Designing a small binder for a Vampirovibrio DUF952 protein

The target is a DUF952 domain-containing protein from Vampirovibrio, and the sequence used here may be just one domain of it.

Target sequence: MSHSETIYILCAPETFRQANLQGQFTTDSLATEGFIHASPGHQLNRVANAYFPEQSELLLLSVAVEALQAELRWEPSTHGELYPHLYGPLNLEAIVQTDLFRRQAHGGFEIRIP

Starting binder, 86 residues: QTRKEKILELLRELIRYLREEMREKSKNRKENGLEMSKEEKKKFLEKLAEKFMDEAEKDGKLTGDEYPELREMAEKYIKEYKGDFY

Structure prediction before any mutation:
Amino acid sequence: MSHSETIYILCAPETFRQANLQGQFTTDSLATEGFIHASPGHQLNRVANAYFPEQSELLLLSVAVEALQAELRWEPSTHGELYPHLYGPLNLEAIVQTDLFRRQAHGGFEIRIP
Amino acid sequence: QTRKEKILELLRELIRYLREEMREKSKNRKENGLEMSKEEKKKFLEKLAEKFMDEAEKDGKLTGDEYPELREMAEKYIKEYKGDFY
């Protein structure tokens, strides 16, 4: 058995609320790109601030890789760094923790993994 | 397969093409010490998208009335491009 590995997903709190009502987590990228974007922990601040400029709050989902039902692939970004991409809906039991972050007064997010 | 499902499948293929080509372009430029600006990358992506859609139309995969719809979706995606495909 491999050791527990955690990957992270940032979303609007509304997205997670809808996922709970529907029984699985999906994103627009699943439709348009074929996968849900996830991130290793050290990239979270860059992702939050680059890709979520309209959000006043972000929810951080900590996801246990061993609990995933959909296929996880580690694929390179434009610059060659590997990012986890989930090729299918995220099953809710794989989400082991959620943390809420508010945009700070200076305009940025400061995301800290638990 | 519905019309919406067909167009979304084509969009997914287009975006995969953009992602692959941008990575190859960025890789070559880094090795030669030349980095594209975000605006240069967007223009490159726009040209790639047009090429993809023109070829899809030529091959019969995309009809003339579907072309503007796919173009609009691609333009929206590229507009939101932040300089990287993570």

The site takes in several stretches of the target: Leu30 to Gly34, a loop bearing His37, a helix bearing Arg46, Val47 and Tyr51, and the strands and loops between Arg73 and Tyr87. The starting binder meets it with its first helix, part of its third helix and its C-terminal tail. Nothing here has been measured: the structures and the effects on binding are all computed predictions. Each candidate is made from the running best, which at first is the starting binder, and its edits are carried forward only if it fares better.

1. Were the binder to carry Leu8 to Tyr, Arg19 to Lys, Arg23 to Met and Ser26 to Ile, how would it fare against the target? Likely better than the starting binder, and this candidate becomes the running best. All four edits lie in the first helix. Tyr8 rests against target Ala31 and Thr32, where leucine had no lasting contact, and Lys19 replaces arginine's glancing contacts with a hydrogen bond to the backbone of target Pro76. Met23 keeps arginine's contacts with target Pro76 and Thr78. Ile26 settles against Thr78, which serine only grazed, and binder Phe85 now leans on it too. A closer fit along the helix probably helps, though no single edit can take the credit.

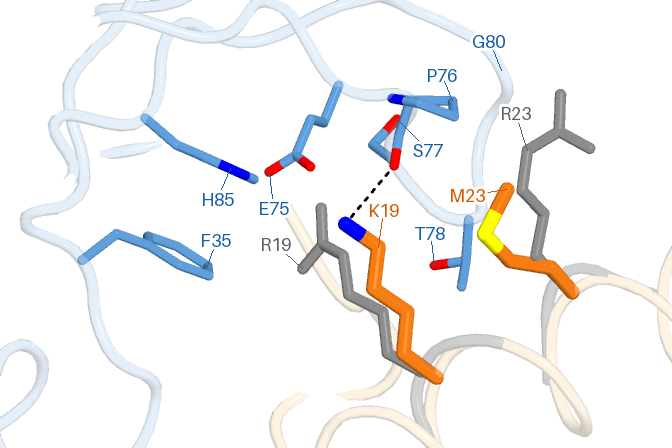
Arg23 to Met and Arg19 to Lys, with old side chains in gray, new ones in orange and target residues, including Pro76 and Thr78, in blue. Throughout, dashed lines are the polar contacts of just the one model drawn; only those that persist from model to model count as bonds in the text.

2. Does the candidate with Leu11 to Ala and Glu80 to Lys show enhanced affinity over the running best? No, its predicted affinity is diminished. In the first helix, Leu11 lies against target Thr32, which the shorter alanine hardly reaches. In the third, Lys80 only brushes target Tyr51, where glutamate had no stable contact. Binder Tyr77 also loses its hydrogen bond to target Glu33. The lost packing and hydrogen bond are plausible causes.

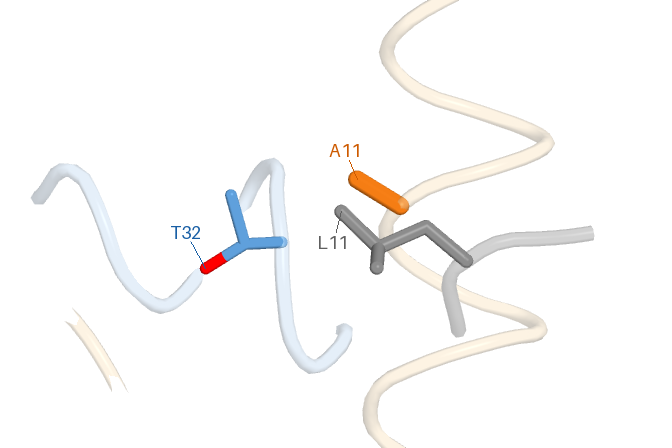
Leu11 to Ala beside target Thr32.

3. If you tried Ile26 to Val and Tyr86 to Val, what outcome for binding would you anticipate? A large predicted decline. The binder can no longer be placed reliably, so only the old contacts offer clues. Tyr86, the last residue of the tail, nestles among target His37, Val47, Tyr51 and Tyr83, while its backbone hydrogen-bonds to target His37 and His85. Valine is probably too small for this largely aromatic pocket. Shortening Ile26 may also cost contact with target Thr78.

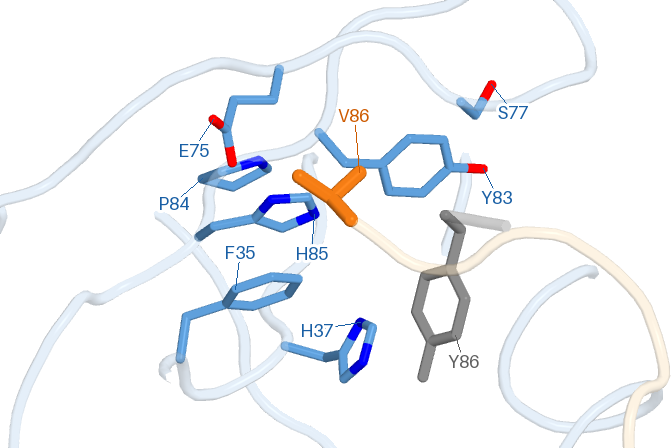
Tyr86 to Val, laid onto the earlier design's pose, near target His37, Tyr83 and His85.

4. With Ile26 to Arg and Gly83 to Arg, how would the binder fare relative to the running best? Likely far worse. No dependable arrangement of the complex emerges. Before the edits, Ile26 sits against target Thr78, and Gly83 in the tail skims the same residue. Two long, charged side chains may be hard to accommodate there, and losing glycine may restrict how the tail bends.

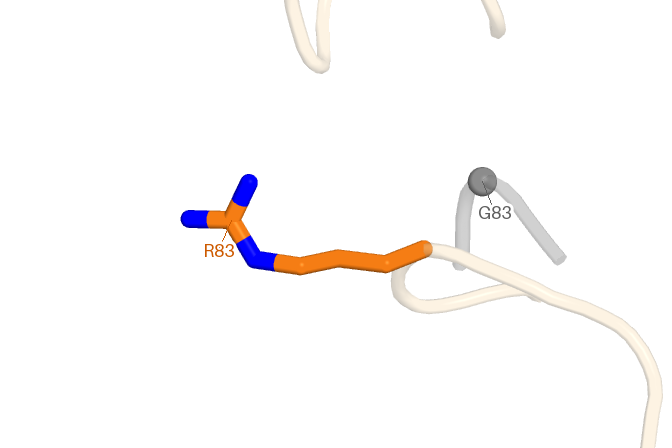
Gly83 to Arg, with no target residue near enough to be drawn.

5. Do Met23 to Ile and Tyr86 to Phe enhance affinity over the running best? No, the modelled affinity falls. Ile23 keeps methionine's contacts with target Pro76 and Thr78 and adds Ser77, while Phe86 retains tyrosine's pocket contacts and backbone hydrogen bonds. Elsewhere, binder Arg16 picks up a hydrogen bond to target Tyr87, and binder Asp84 loses one to the backbone of target Thr78. These small shifts do not clearly explain the decline.

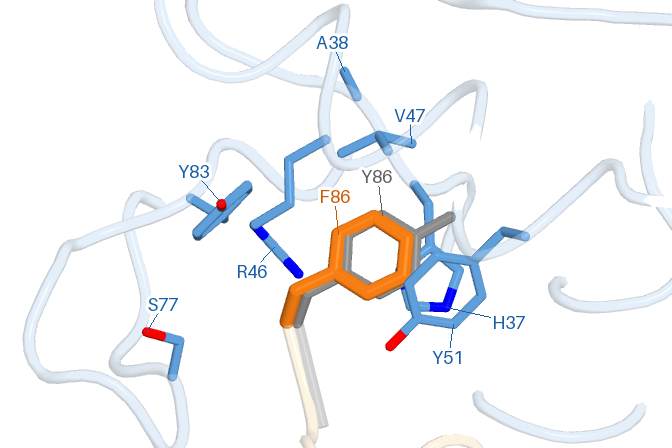
Tyr86 to Phe among target His37, Val47, Tyr51 and Tyr83.

6. What would you anticipate for binding from Ile15 to Asn and Lys47 to Glu? A predicted improvement, and both edits join the running best. In the first helix, Ile15 lay against target Thr32 and Glu33, whereas Asn15 hydrogen-bonds to the backbone of Thr32. An amide may suit this polar patch better than a hydrocarbon does. Binder Asp84 also gains a hydrogen bond to the backbone of target His79. Position 47, in the binder's second helix, has no lasting target contact before or after, though an indirect effect of its charge reversal is possible.

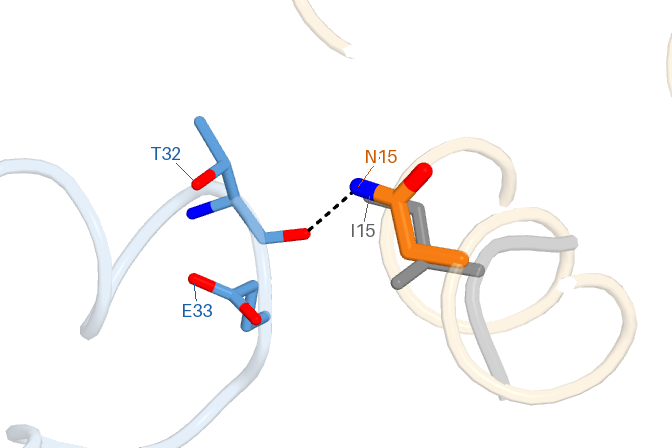
Ile15 to Asn beside target Thr32 and Glu33.

7. Were the binder to carry Arg12 to Lys and Lys19 to Thr, how would it fare? Likely far worse than the running best. Its position on the target becomes uncertain. Arg12, in the first helix, stretches along target Ala31 to Gly34 and hydrogen-bonds to the backbone of Ala31. Lysine keeps the charge but lacks arginine's broad, flat end, and Thr19 is probably too short to reach the backbone of target Pro76 as Lys19 does. Either loss could loosen the helix's hold.

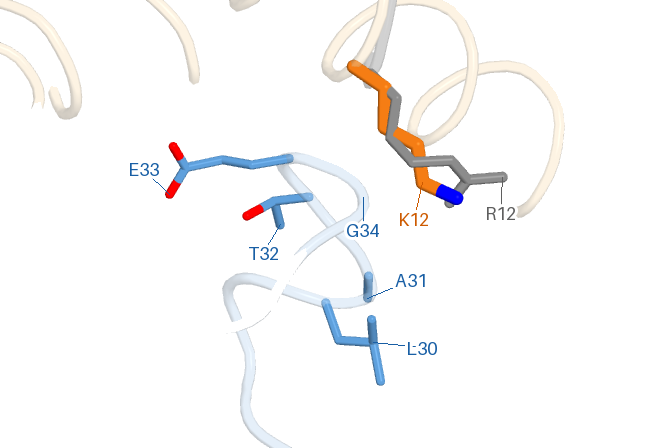
Arg12 to Lys beside target Leu30 to Gly34.

8. Does the candidate with Tyr77 to Ser and Tyr86 to Gln show enhanced affinity? No, its predicted affinity is greatly diminished. Tyr77, in the third helix, touches and hydrogen-bonds to target Glu33, but serine makes no lasting contact. Gln86 still meets target Tyr51 and Tyr83 and keeps the backbone bond to His85, yet loses His37 and Val47. Binder Asp84 also gives up its salt bridge to target Arg46 and its bond to the backbone of His79. Removing both rings appears to loosen this whole end of the interface.

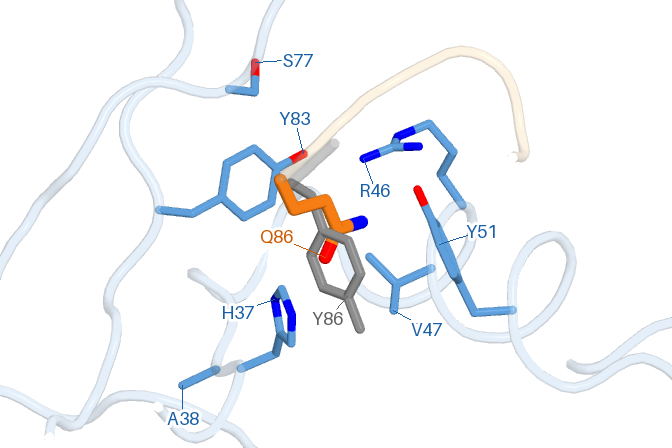
Tyr86 to Gln among target His37, Val47, Tyr51 and Tyr83.

9. If you tried Tyr77 to Lys and Asp84 to Gln, what would you expect for binding? A predicted decline. Lys77 trades tyrosine's hydrogen bond and packing with target Glu33 for a salt bridge. In the tail, Gln84 keeps contact with target Tyr51 and His79, but lacks aspartate's salt bridge to target Arg46 and its hydrogen bonds to Thr78 and the His79 backbone. Those losses may outweigh both the new salt bridge and some added packing by binder Tyr8 and Asn15.

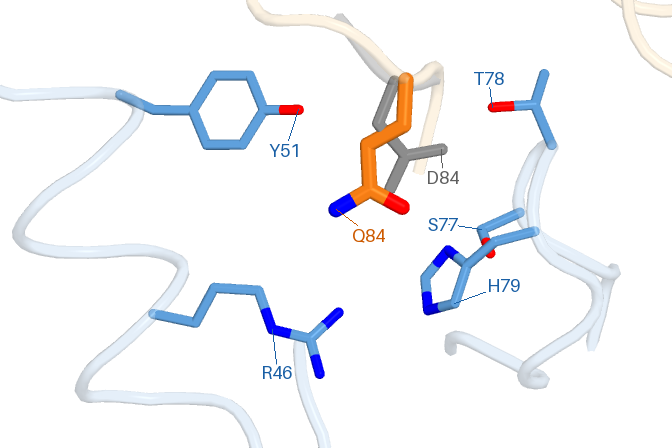
Asp84 to Gln near target Arg46, Tyr51, Thr78 and His79.

10. How would a binder carrying Lys19 to Glu, Lys82 to Arg, Gly83 to Leu and Tyr86 to Arg compare with the running best? It would likely fare far worse. The prediction settles on no trustworthy placement. Glutamate cannot donate the hydrogen bond that Lys19 gives to the backbone of target Pro76, and Arg86 would bring a charge into the pocket that tyrosine fills. Lys82 had rested on target Tyr51, while Gly83 had no stable contact. The four effects cannot be separated.

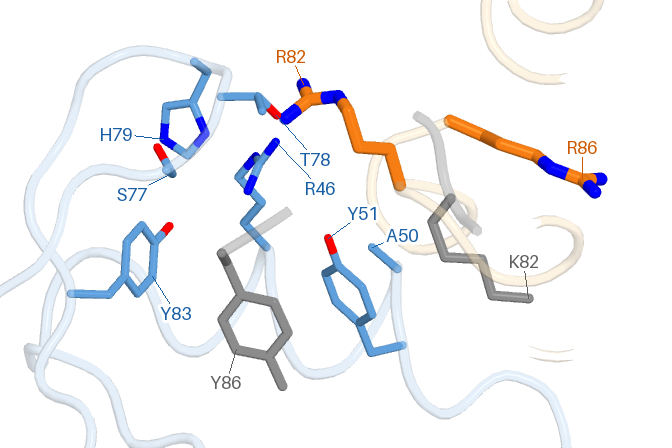
Tyr86 to Arg and Lys82 to Arg, laid onto the earlier design's pose, near target Arg46, Tyr51 and Tyr83.

11. Is affinity enhanced by Arg16 to Ile and Met23 to Gln? No, it is predicted to fall sharply. Arg16, in the first helix, hydrogen-bonds to target Tyr87 while sitting near the like charge of target Arg73. Isoleucine removes that possible repulsion but makes no lasting contact of its own. Gln23 stays against target Thr78 and swaps methionine's packing with Pro76 for a hydrogen bond to its backbone. Binder Tyr8 adds contact with target Thr32. The result suggests that arginine's polar reach, methionine's nonpolar surface or both are worth keeping.

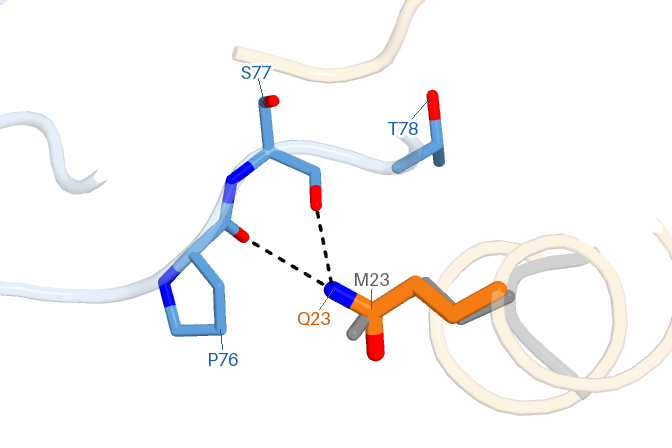
Met23 to Gln beside target Pro76, Ser77 and Thr78.

12. What outcome would you anticipate from Asn15 to Asp and Asp84 to Ser? A steep decline in predicted binding. The complex is too uncertain for new contacts to be read. Asp15 has asparagine's shape but lacks its amide donor for the backbone of target Thr32, and would bring a negative charge near target Glu33. Ser84 cannot form the salt bridge to target Arg46 and may be too short to keep the hydrogen bonds around target Thr78 and His79.

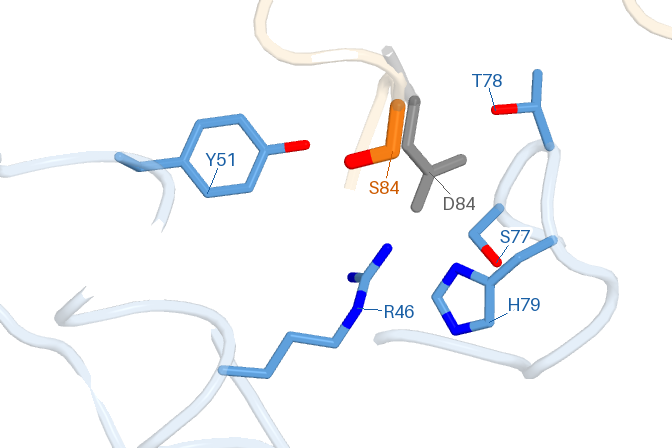
Asp84 to Ser, laid onto the earlier design's pose, near target Arg46, Thr78 and His79.

13. Were the binder to carry Gly83 to Tyr and Phe85 to Glu, how would it fare? Likely far worse than the running best. Phe85 lies against target Thr78 and pairs with it backbone to backbone. Glu85 loses that packing and pairing and sits near the like charge of target Glu33, although its backbone hydrogen-bonds to target Tyr51 and Thr78. Binder Asp84 loses its bonds to Thr78, and binder Tyr77 its bond to Glu33. The new tyrosine's backbone bonds to Thr78, which glycine's did not, and binder Met23 and Tyr86 add a little packing, but repulsion and a disturbed tail probably count for more.

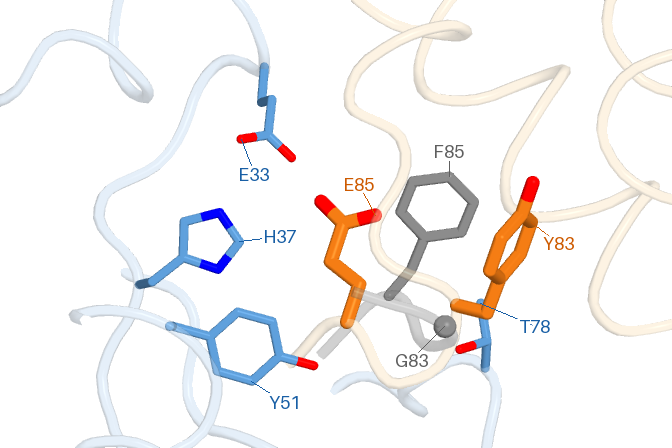
Phe85 to Glu and Gly83 to Tyr near target Glu33, His37, Tyr51 and Thr78.

14. Does the candidate with Tyr8 to Glu, Leu11 to Glu, Arg12 to Asn and Gly83 to Leu show enhanced affinity? No, its computed affinity is much diminished. It finds no convincing position on the target. Binder Tyr8, Leu11 and Arg12 together cover target Ala31 to Gly34. The edits strip away much of that packing surface and make the helix more negative near target Glu33, a plausible cause. Leu83 may also constrain the tail, although the glycine it replaces has no stable contact.

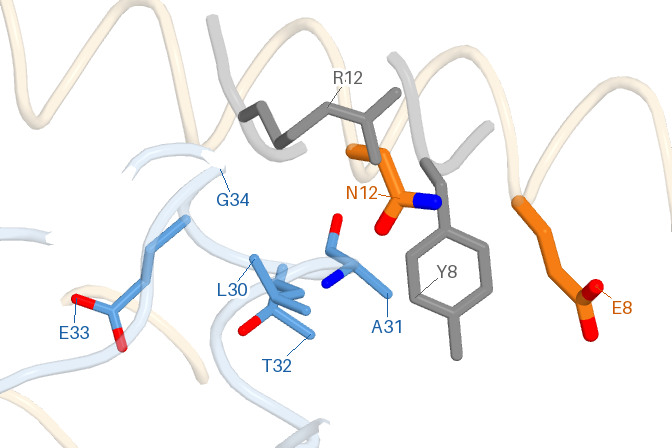
Arg12 to Asn and Tyr8 to Glu beside target Leu30 to Gly34.

15. If you tried Arg16 to Leu and Lys19 to Leu, what would you anticipate? A large decline in predicted binding. The binder is modelled in a different position, with Leu16 against target Arg17 and Leu19 against target Pro13, Leu59 and Leu100. The former hydrogen bonds to target Tyr87 and the Pro76 backbone are gone. Those polar contacts may help specify where the helix sits, whereas leucines can settle against other surfaces.

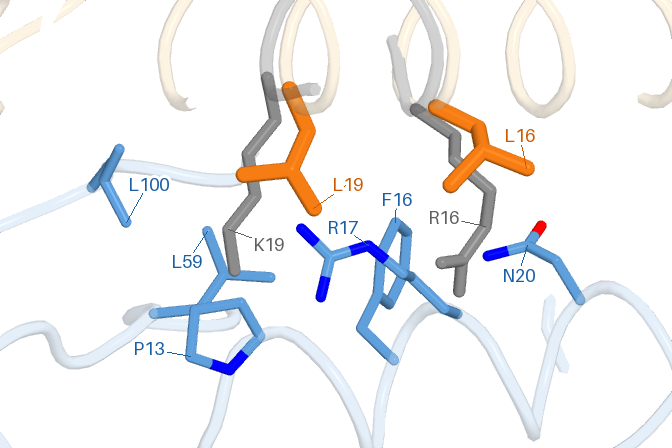
Lys19 to Leu and Arg16 to Leu, with the old binder laid onto the new pose, near target Pro13, Arg17, Leu59 and Leu100.

16. With Tyr8 to Val, Met22 to Arg, Lys82 to Leu and Phe85 to Asn, how would the binder fare? Likely far worse than the running best. No reliable placement is found. In the running best, Tyr8 meets target Ala31, Lys82 meets target Tyr51, and Phe85 lies against target Thr78, which Met22 grazes from the first helix. Losing two aromatic rings may weaken both helix and tail contacts, but four simultaneous edits leave the cause open.

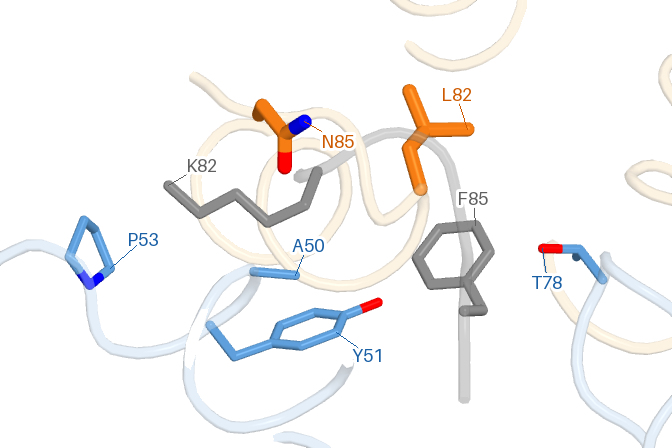
Phe85 to Asn and Lys82 to Leu, laid onto the earlier design's pose, near target Tyr51 and Thr78.

17. Do Tyr8 to Met and Tyr86 to Phe enhance affinity over the running best? No, the expected affinity is lower. Met8 keeps tyrosine's contact with target Ala31 and adds Thr32. Phe86 preserves the pocket contacts, while binder Asp84 loses its hydrogen bond to the backbone of target His79. As in candidate 5, Phe86 comes with a decline and a lost Asp84 bond. This hints that tyrosine's hydroxyl helps seat the tail, though neither candidate isolates the edit.

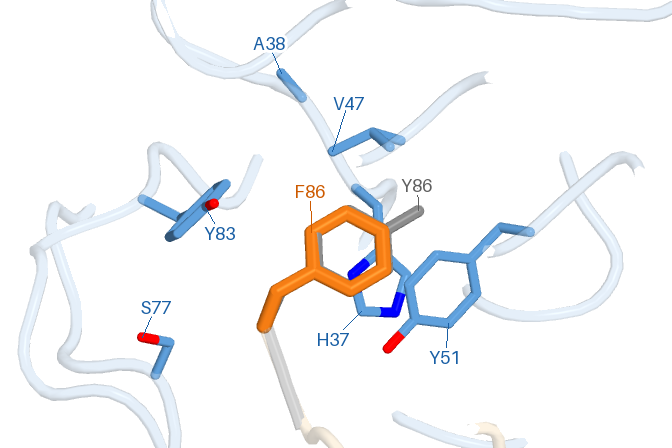
Tyr86 to Phe among target His37, Ala38, Val47, Tyr51 and Tyr83.

18. What outcome for binding would you anticipate from Gly33 to Asn and Glu80 to Lys? A predicted improvement, and this candidate becomes the running best. Neither binder position 33, in a loop, nor position 80, in the third helix, has a lasting target contact before or after. However, binder Tyr81 now lies against target Glu33 and takes over the hydrogen bond from binder Tyr77, and Met23 adds contact with target Ser77. Binder Lys82 leaves target Tyr51, and Asp84 loses its bond to the backbone of target Thr78. The benefit seems indirect, perhaps a small shift of the third helix. Lys80 is also present in the weaker candidate 2, so it does not ensure a gain.

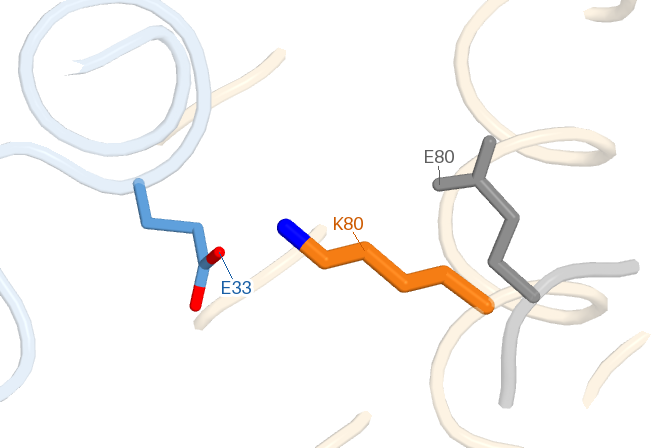
Glu80 to Lys, with target Glu33.

19. Were the binder to carry Leu11 to Gln and Tyr86 to Gly, how would it fare? Likely far worse than the running best. It cannot be positioned with any confidence. Glycine has no side chain to fill the pocket formed by target His37, Val47, Tyr51 and Tyr83, and glutamine puts a polar group where Leu11 rests against target Thr32. An emptied pocket would fit the other results at position 86, although both edits may contribute.

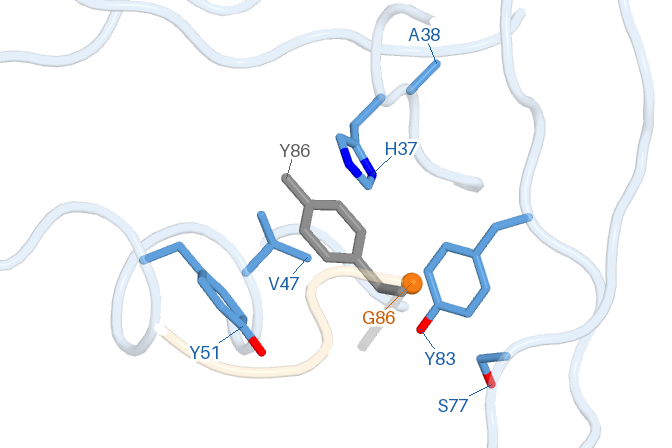
Tyr86 to Gly among target His37, Val47, Tyr51 and Tyr83.

The overall best is candidate 18, which is predicted to bind far better than the starting binder and has a confidently modelled interface. It carries Leu8 to Tyr, Ile15 to Asn, Arg19 to Lys, Arg23 to Met, Ser26 to Ile, Gly33 to Asn, Lys47 to Glu and Glu80 to Lys.

Final binder: QTRKEKIYELLRELNRYLKEEMMEKIKNRKENNLEMSKEEKKKFLEELAEKFMDEAEKDGKLTGDEYPELREMAEKYIKKYKGDFY

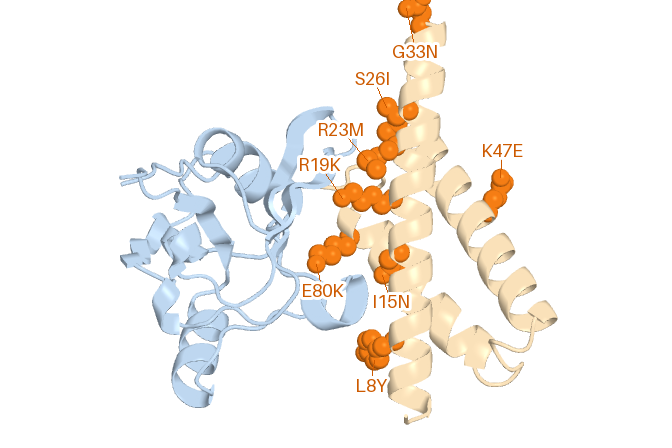
The whole final complex, with the target in pale blue, the binder in pale orange and the side chains that differ from the start as orange spheres.

What does this target want from a binder? Since every candidate combines edits, preferences at single positions are inferences. In the tail, the predictions favor Tyr86 in the pocket of target His37, Val47, Tyr51 and Tyr83, an aromatic Phe85 against target Thr78, and a short, acidic Asp84 paired with target Arg46. A flexible Gly83 may help the tail's backbone make its hydrogen bonds. In the third helix, they favor Tyr77 and Tyr81 beside target Glu33.

Along the first helix, the predictions favor bulky residues at 8 and 11 against target Ala31 and Thr32, and nonpolar ones at 22, 23 and 26 over target Pro76 to Thr78. Between these they favor hydrogen bond donors: Arg12, Asn15 and Lys19 for the target's backbone, and Arg16, which in the final design forms a salt bridge with target Glu75.

The predictions argue against replacing Tyr86, even with phenylalanine, removing the charge at 84, or putting a large residue at 83. They also disfavor adding acidic side chains near target Glu33 and trading the long, basic residues at 16 and 19 for nonpolar ones.